# Side-chain replacements in a minibinder for a Telluria group response regulator

The target was a response regulator from the Telluria group.

Target sequence: METKSPWIAVVDDDAAICRALVRLLRSAGLSARAFPGGAAFLQAISEQHPCCVILDVHMPELTGLDVQARLATLAPEMGVILISGHPKPQEQFRALHQLPLAYLQKPVNDQLLLDAIAQVYPQGLLS

Starting binder sequence: PSAAERRRAEIQFELVLQMFEDFVAHRGEFSPAERREQAGVYRETLDRLHRRAFGGPLPEEIEAQLRLLD

Modelled complex:
């Protein structure tokens, strides 16, 4: 089964952030789905991968860095955008091993996020 | 590399450089062994991205920052 169209995942345990980011992505013409945590996200992608995931670093149980590390094996072609309320050098160093598309500080700047997605999003879907 | 590949490498270089500068600023929080390990990874990554983006070796300014991590 061919994938239908590319889509963006948003993974954050803060539902308000998920709603805001999904709204932004949809207003830019992008298909988006939100997930309340890393485990729910990893379970959902077993059948169909998003082209890119926006991934909160600080989540309970399974951090965004834990998810990023698992994606390096499960879906190495998926673009990863990390977001953090308070980026820390040790966490940034850990993220370096699987170069993300961006590592953004909350509150997330709309244009920086869309620019990061444009690195991997198929041409023509951002028109 | 293509123009698109150079631009991507340039974006990646700027990202990693920002992380590196944060690391240098907080270097006192790391043991000497940790500083050496992380500096090695940063140097290799920055050098690779810089060569891909710009075709040349790391600027002396960045080399000087790497020396702070001895």
């Amino acid at each position: 089964m061919e994938t239908k169209s590319p889509w963006i995942a948003v993974v954050d345990d803060d539902a308000a952030i998920c709603r805001a980011l999904v709204r932004l992505l949809r207003s830019a013409g992008l298909s988006a789905r939100a997930f309340p945590g890393g485990a729910a996200f990893l379970q959902a992608i077993s059948e169909q991968h998003p082209c890119c995931v926006i991934l909160d670093v600080h989540m309970p149980e399974l951090t965004g860095l834990d998810v990023q590390a698992r994606l390096a094996t499960l879906a190495p072609e998926m673009g990863v955008i990390l977001i953090s309320g308070h980026p820390k050098p040790q966490e940034q160093f850990r993220a370096l091993h699987q170069l993300p598309l961006a590592y953004l500080q909350k509150p997330v700047n709309d244009q920086l996020l869309l620019d990061a997605i444009a690195q991997v999003y198929p041409q023509g879907l951002l028109s | 590399p293509s123009a698109a590949e150079r631009r991507r490498a340039e974006i990646q270089f700027e990202l990693v450089l920002q992380m590196f500068e944060d690391f240098v600023a907080h270097r006192g929080e790391f043991s000497p062994a940790e500083r050496r390990e992380q500096a090695g990874v940063y140097r290799e990554t920055l050098d690779r991205l810089h060569r891909r983006a710009f075709g040349g070796p790391l600027p002396e300014e960045i080399e000087a920052q790497l020396r702070l991590l001895d």

Every structure and outcome below came from computation, and none was measured.

## Step 1: I11M/T45I

With I11M in its first helix and T45I in its second, the binder was predicted to bind better and became the reference, the design to beat. I11 had only grazed target Q119, whereas the longer methionine lay against it. T45 had brushed target L99, while isoleucine settled onto target L96. Binder Q12 also gained contact with target L99.

A longer reach at one position and a nonpolar partner for leucine at the other were both plausible benefits, but neither replacement was tried alone.

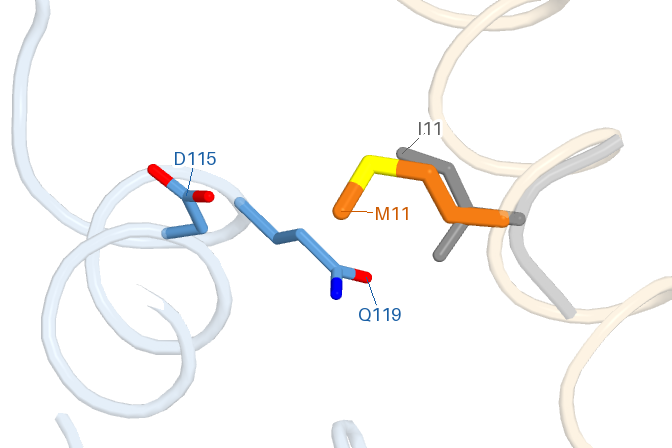
I11M beside target D115 and Q119, with the old side chain in gray, the new one in orange and target residues in blue. The close-ups each come from a single predicted structure, whose polar contacts are dashed; the text goes by what most predictions agree on, which may be fewer bonds.

## Step 2: M19F

M19F, in the first helix, made the design far less likely to bind, by the model, and was set aside. M19 had nestled among target Q92, L96 and Y103, but the variant had no reliable placement on the target. Both side chains are hydrophobic, so perhaps the rigid ring adapted less well than flexible methionine in this particular version of the binder.

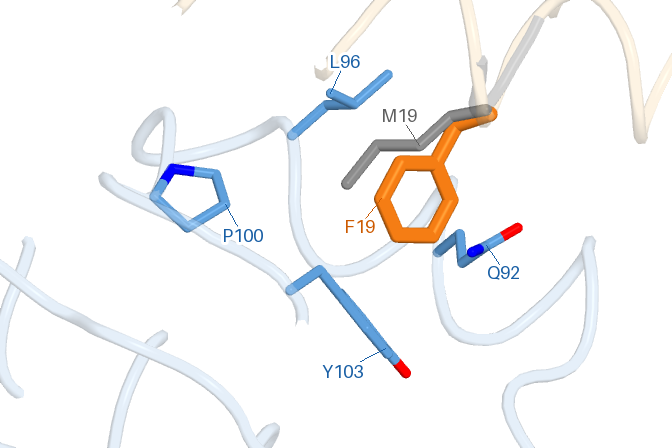
M19F laid onto the earlier design's pose, with target Q92, L96, P100 and Y103.

## Step 3: M11A/F54Y

Pairing M11A in the first helix with F54Y in the second left predicted binding about the same, so the reference stayed. Alanine gave up most of methionine's contact with target Q119, and neither ring at binder position 54 met the target consistently. The Q119 contact therefore seemed dispensable, an indirect hint that T45I had mattered more in step 1.

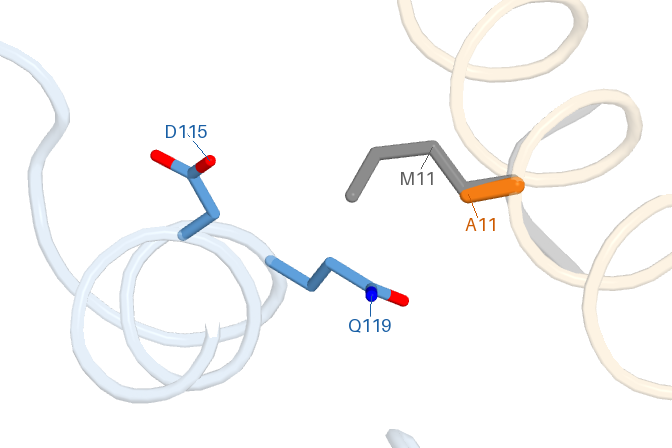
M11A with target D115 and Q119.

## Step 4: Q12L/L49F

The variant carrying Q12L in the first helix and L49F in the second was predicted to bind far worse and was dropped. Binder Q12 had rested on target L99, which binder L49 only skimmed. Afterward, no convincing complex emerged. Losing glutamine's polar amide or adding a bulky ring could have been responsible. Either way, offering more hydrophobic surface near a target leucine was not enough.

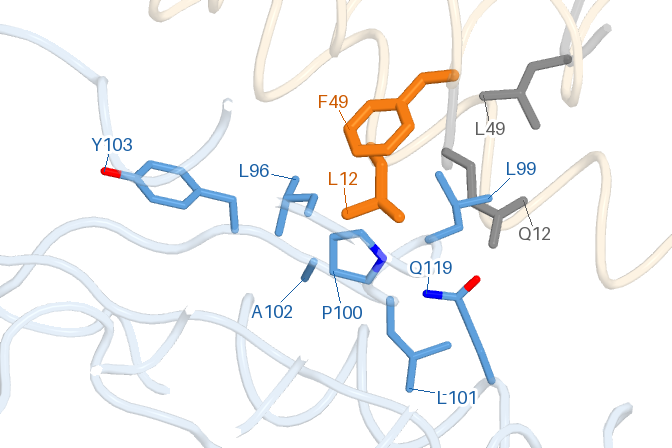
Q12L/L49F with target L96, L99, P100, L101, A102, Y103 and Q119.

## Step 5: R8K/Y42W

By the model, R8K in the first helix and Y42W in the second made binding much less likely, and the reference held. R8 had formed a hydrogen bond to the backbone of target Q119, and Y42 had lain against target F93 and L96. The variant's position on the target was uncertain.

Both replacements look conservative, but lysine lacks arginine's broad hydrogen-bonding tip, and tryptophan needs more room than tyrosine. Either difference might have mattered.

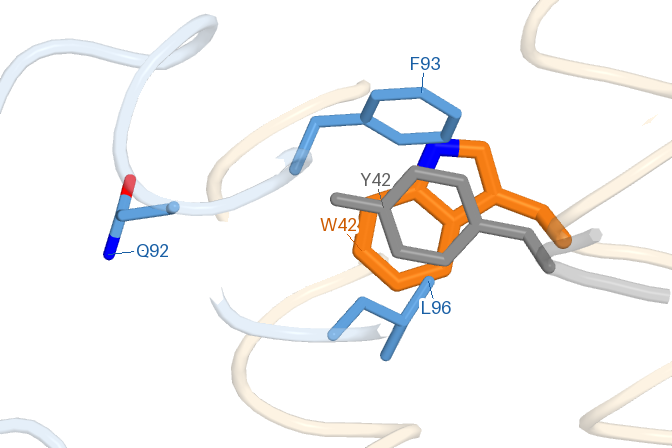
Y42W with target Q92, F93 and L96.

## Step 6: D22N

The single replacement D22N, in the first helix, gave a design predicted to bind better, which became the reference. Aspartate had made only glancing contact with target P89 and Q92. Asparagine formed hydrogen bonds with target Q92 and the backbone of target P87, while binder M19 picked up contact with target P100.

The two side chains are nearly the same size, but charged aspartate can only accept hydrogen bonds, whereas asparagine can also donate them. Proline's backbone offers a carbonyl oxygen and no NH, so supplying a donor probably helped.

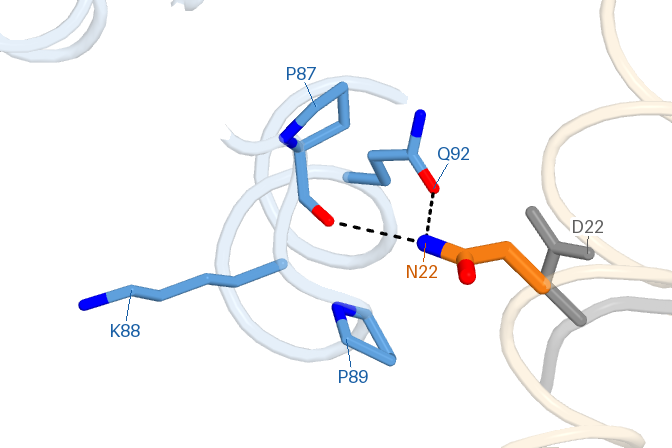
D22N with target P87, K88, P89 and Q92.

## Step 7: R7V/F23V

Predicted binding was far worse after R7V/F23V, both in the first helix, and neither was kept. Binder position 7 had no lasting target contact before or after, and position 23 stayed at the fringe of target P89. Binder E37 even gained contact with target F93.

These contacts did not explain the loss. Valine branches close to the backbone and is a relatively poor helix former, so a less stable helix was one possibility.

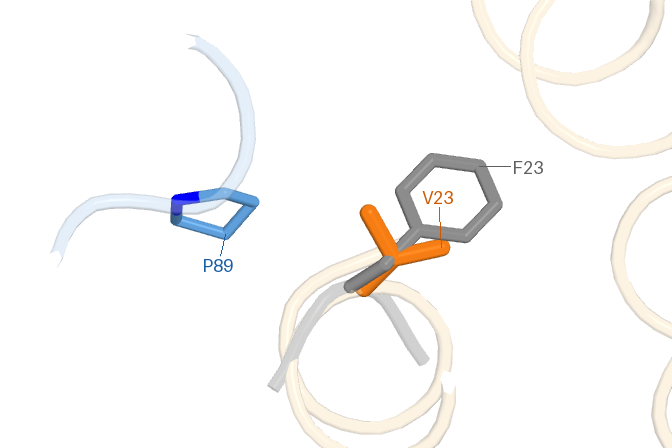
F23V with target P89.

## Step 8: R7Q/N22R

R7Q/N22R, again in the first helix, left the binder much less likely to bind in the model, so N22 stayed in the reference. Q7, like R7, made no regular contact with the target. R22 leaned on target P87 and P89 and still hydrogen-bonded to target Q92, but the bond to the P87 backbone was gone. This suggested that a compact amide suited the spot better than a long, charged side chain, although R7Q could have contributed.

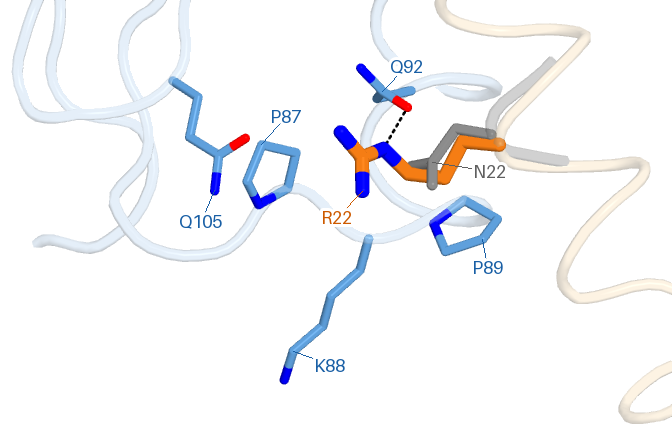
N22R with target P87, K88, P89, Q92 and Q105.

## Step 9: F23L/F30A

Combining F23L in the first helix with F30A in the connecting loop produced a design predicted to bind worse, and it was discarded. F30 had covered target P89 and Q90, which alanine no longer reached. Binder L23 and N22 both made closer contact with target P89, apparently without making up the difference. Loss of the loop's ring was the simplest explanation, though it was not isolated.

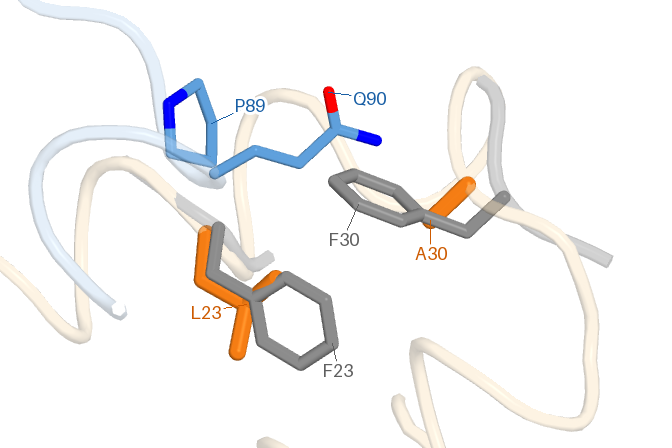
F23L/F30A with target P89 and Q90.

## Step 10: R7Q/Q12F

The first-helix pair R7Q/Q12F was predicted to bind far worse, leaving the reference unchanged. Q12 had sat against target L99, while R7 had no stable partner on the target. The variant could not be placed with any certainty.

Both hydrophobic replacements of Q12 had now appeared in poor designs, but so had every replacement of R7. A need for glutamine at 12 could not be separated from an indirect role for arginine at 7.

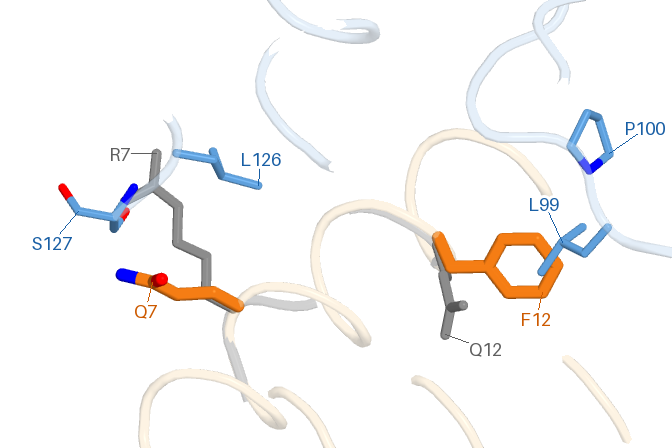
R7Q/Q12F laid onto the earlier design's pose, with target L99, P100, L126 and S127.

## Step 11: R8D/F23Y

With R8D/F23Y in the first helix, the model made binding far less likely, and the pair was rejected. In the reference, R8 lightly touched target L101 and Q119, and F23 skimmed target P89. The variant had no well-defined bound arrangement.

Such faint contacts said little about so large a drop. Aspartate reversed a charge and is less favorable in a helix, while tyrosine added a hydroxyl that may have lacked a partner.

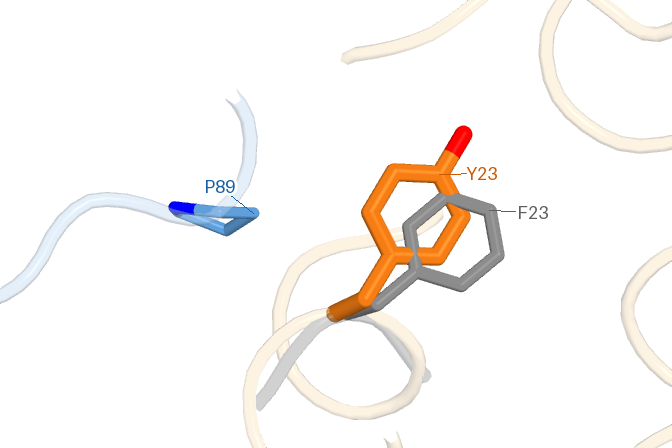
F23Y laid onto the earlier design's pose, with target P89.

## Step 12: R8E/L15F

R8E/L15F, also in the first helix, led to much worse predicted binding and was not carried forward. L15 had fitted against target L99, P100, A102 and Y103, a largely nonpolar patch, and no dependable complex was found after the change. Phenylalanine may have crowded that patch. However, every variant that replaced R8 had fared badly, so the ring could not take the blame alone.

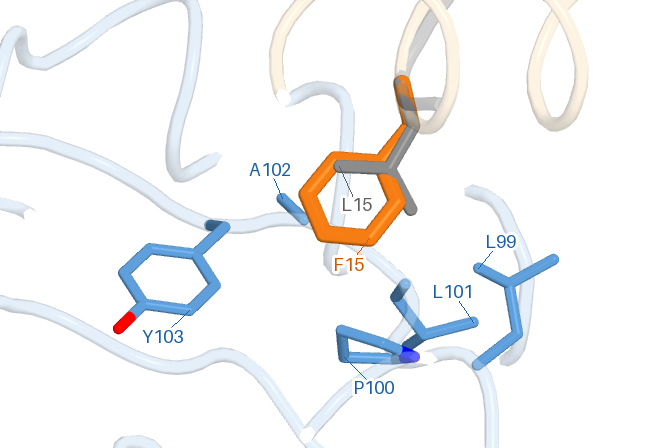
L15F laid onto the earlier design's pose, with target L99, P100, L101, A102 and Y103.

## Step 13: M11A/M19A

Shortening both first-helix methionines, M11A/M19A, made the design far less likely to bind, by the model. The reference kept both. M11 had contacted target Q119, and M19 had spanned target Q92, L96, P100 and Y103. Without them, the binder found no clear seat.

Because M11A had been tolerated in step 3, M19A was the likelier cause. A lone methyl group would leave much of that central surface uncovered.

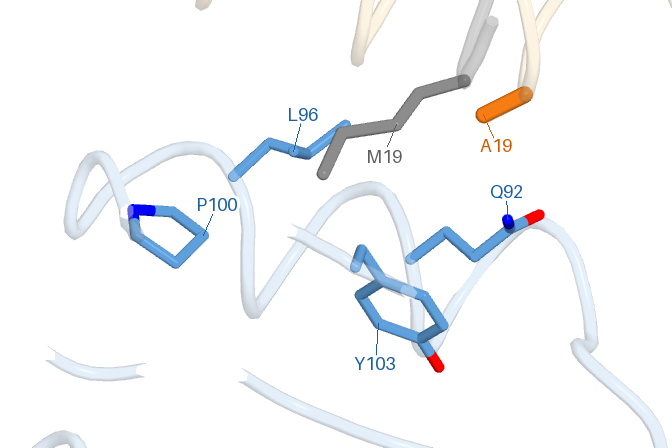
M19A with target Q92, L96, P100 and Y103.

## Step 14: L15A/V16I

The neighboring first-helix replacements L15A/V16I gave a variant predicted to bind much worse, and the reference stood. L15 had contacted target L99, P100, A102 and Y103, with V16 alongside on target L96 and L99. The model offered no trustworthy orientation for the variant.

Alanine may have left a gap, or isoleucine may have overfilled a snug site. Together with step 12, this was consistent with a preference for leucine's size at position 15, without proving it.

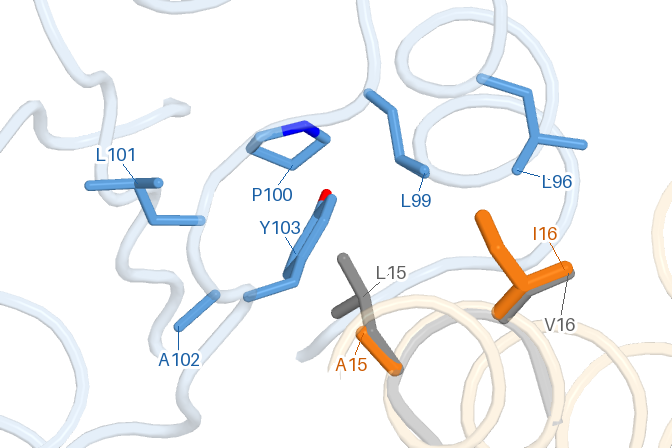
L15A/V16I laid onto the earlier design's pose, with target L96, L99, P100, L101, A102 and Y103.

## Step 15: M19F/Q38P

With M19F in the first helix and Q38P in the second, the design was predicted to bind better and became the reference. F19 retained methionine's contacts with target Q92, L96 and Y103, though not P100. P38 rested on target F93, as glutamine had. Elsewhere, binder Q18 gained a hydrogen bond to the backbone of target Y103, and binder F23 closed onto target P89.

The same M19F had fared very badly in step 2, but here it was accompanied by N22 and P38. Either or both may have let the binder sit in a way that accommodated the ring. Proline restricts the backbone and can bend a helix, although the contacts did not establish that mechanism or show which replacement drove the gain.

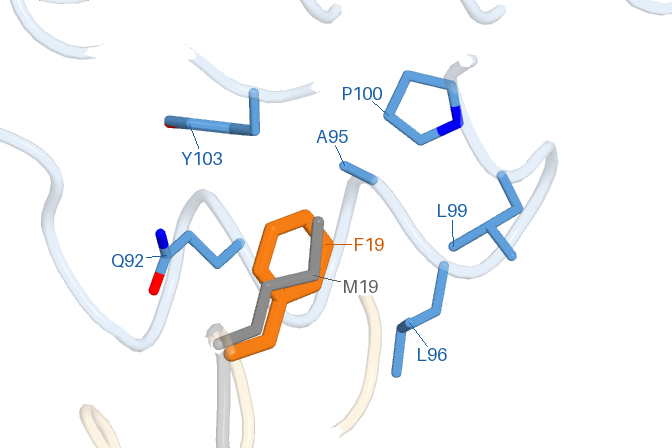
M19F with target Q92, A95, L96, L99, P100 and Y103.

## Step 16: P38I

After P38I in the second helix, the design was about as likely to bind as before, by the model, so the reference kept proline. Isoleucine also lay against target F93, while binder F23 lost its close contact with target P89. Proline's unusual backbone thus seemed unnecessary, since another nonpolar side chain served about as well against the target's ring.

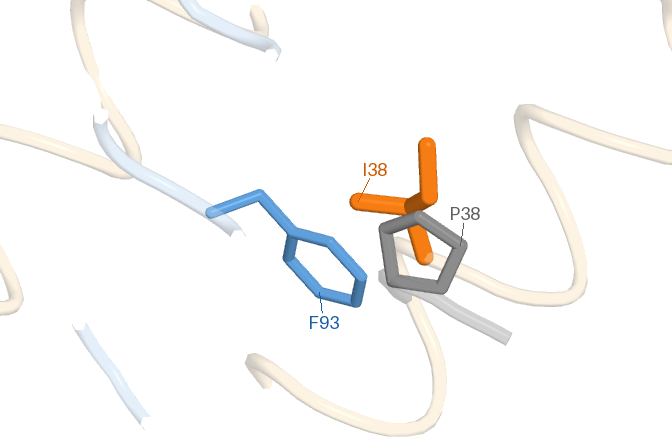
P38I with target F93.

## The resulting design: I11M/M19F/D22N/Q38P/T45I

The best design came from step 15 and included the replacements from steps 1 and 6. It was predicted to bind far better than the starting binder, with a well-defined modelled interface.

Final binder sequence: PSAAERRRAEMQFELVLQFFENFVAHRGEFSPAERREPAGVYREILDRLHRRAFGGPLPEEIEAQLRLLD

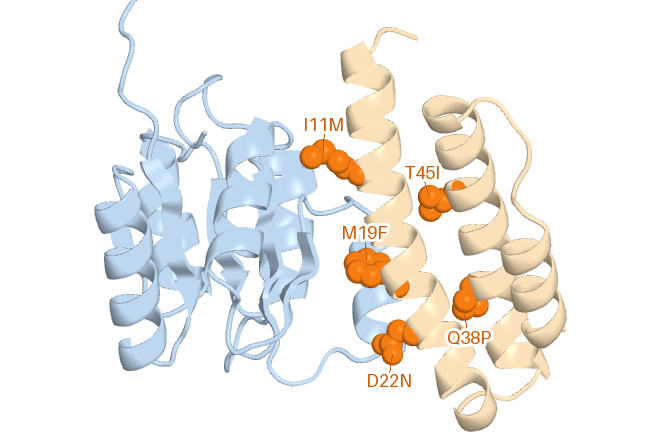
The whole final complex, with the target in pale blue, the binder in pale orange and side chains that differ from the start as orange spheres.

## What this target wants from a binder

The predictions favored nonpolar coverage of target F93, L96, L99, P100 and Y103. The binder's first helix supplied L15, V16 and a large hydrophobic residue at 19, either methionine or, only in the later background, phenylalanine. Its second helix covered target F93 and L96 with V41, Y42, I45 and proline or isoleucine at 38. Binder F23, H26 and the loop's aromatic F30 gathered around target P89.

Around that core, the predictions favored neutral amides on the binder: Q12 against target L99, Q18 bonding to the backbone of target Y103, and N22 bonding to target Q92. N22 had the cleanest support, having improved the prediction on its own. Position 11 appeared more forgiving.

The predictions argued against alanine at binder positions 15, 19 or 30, charge at 22, hydrophobic residues at 12, and extra bulk at 15, 16, 42 or 49. They also disfavored variants that replaced R7, R8 or F23, despite those residues' sparse contacts. Most of these warnings came from paired replacements, so they apply most firmly to the combinations tried.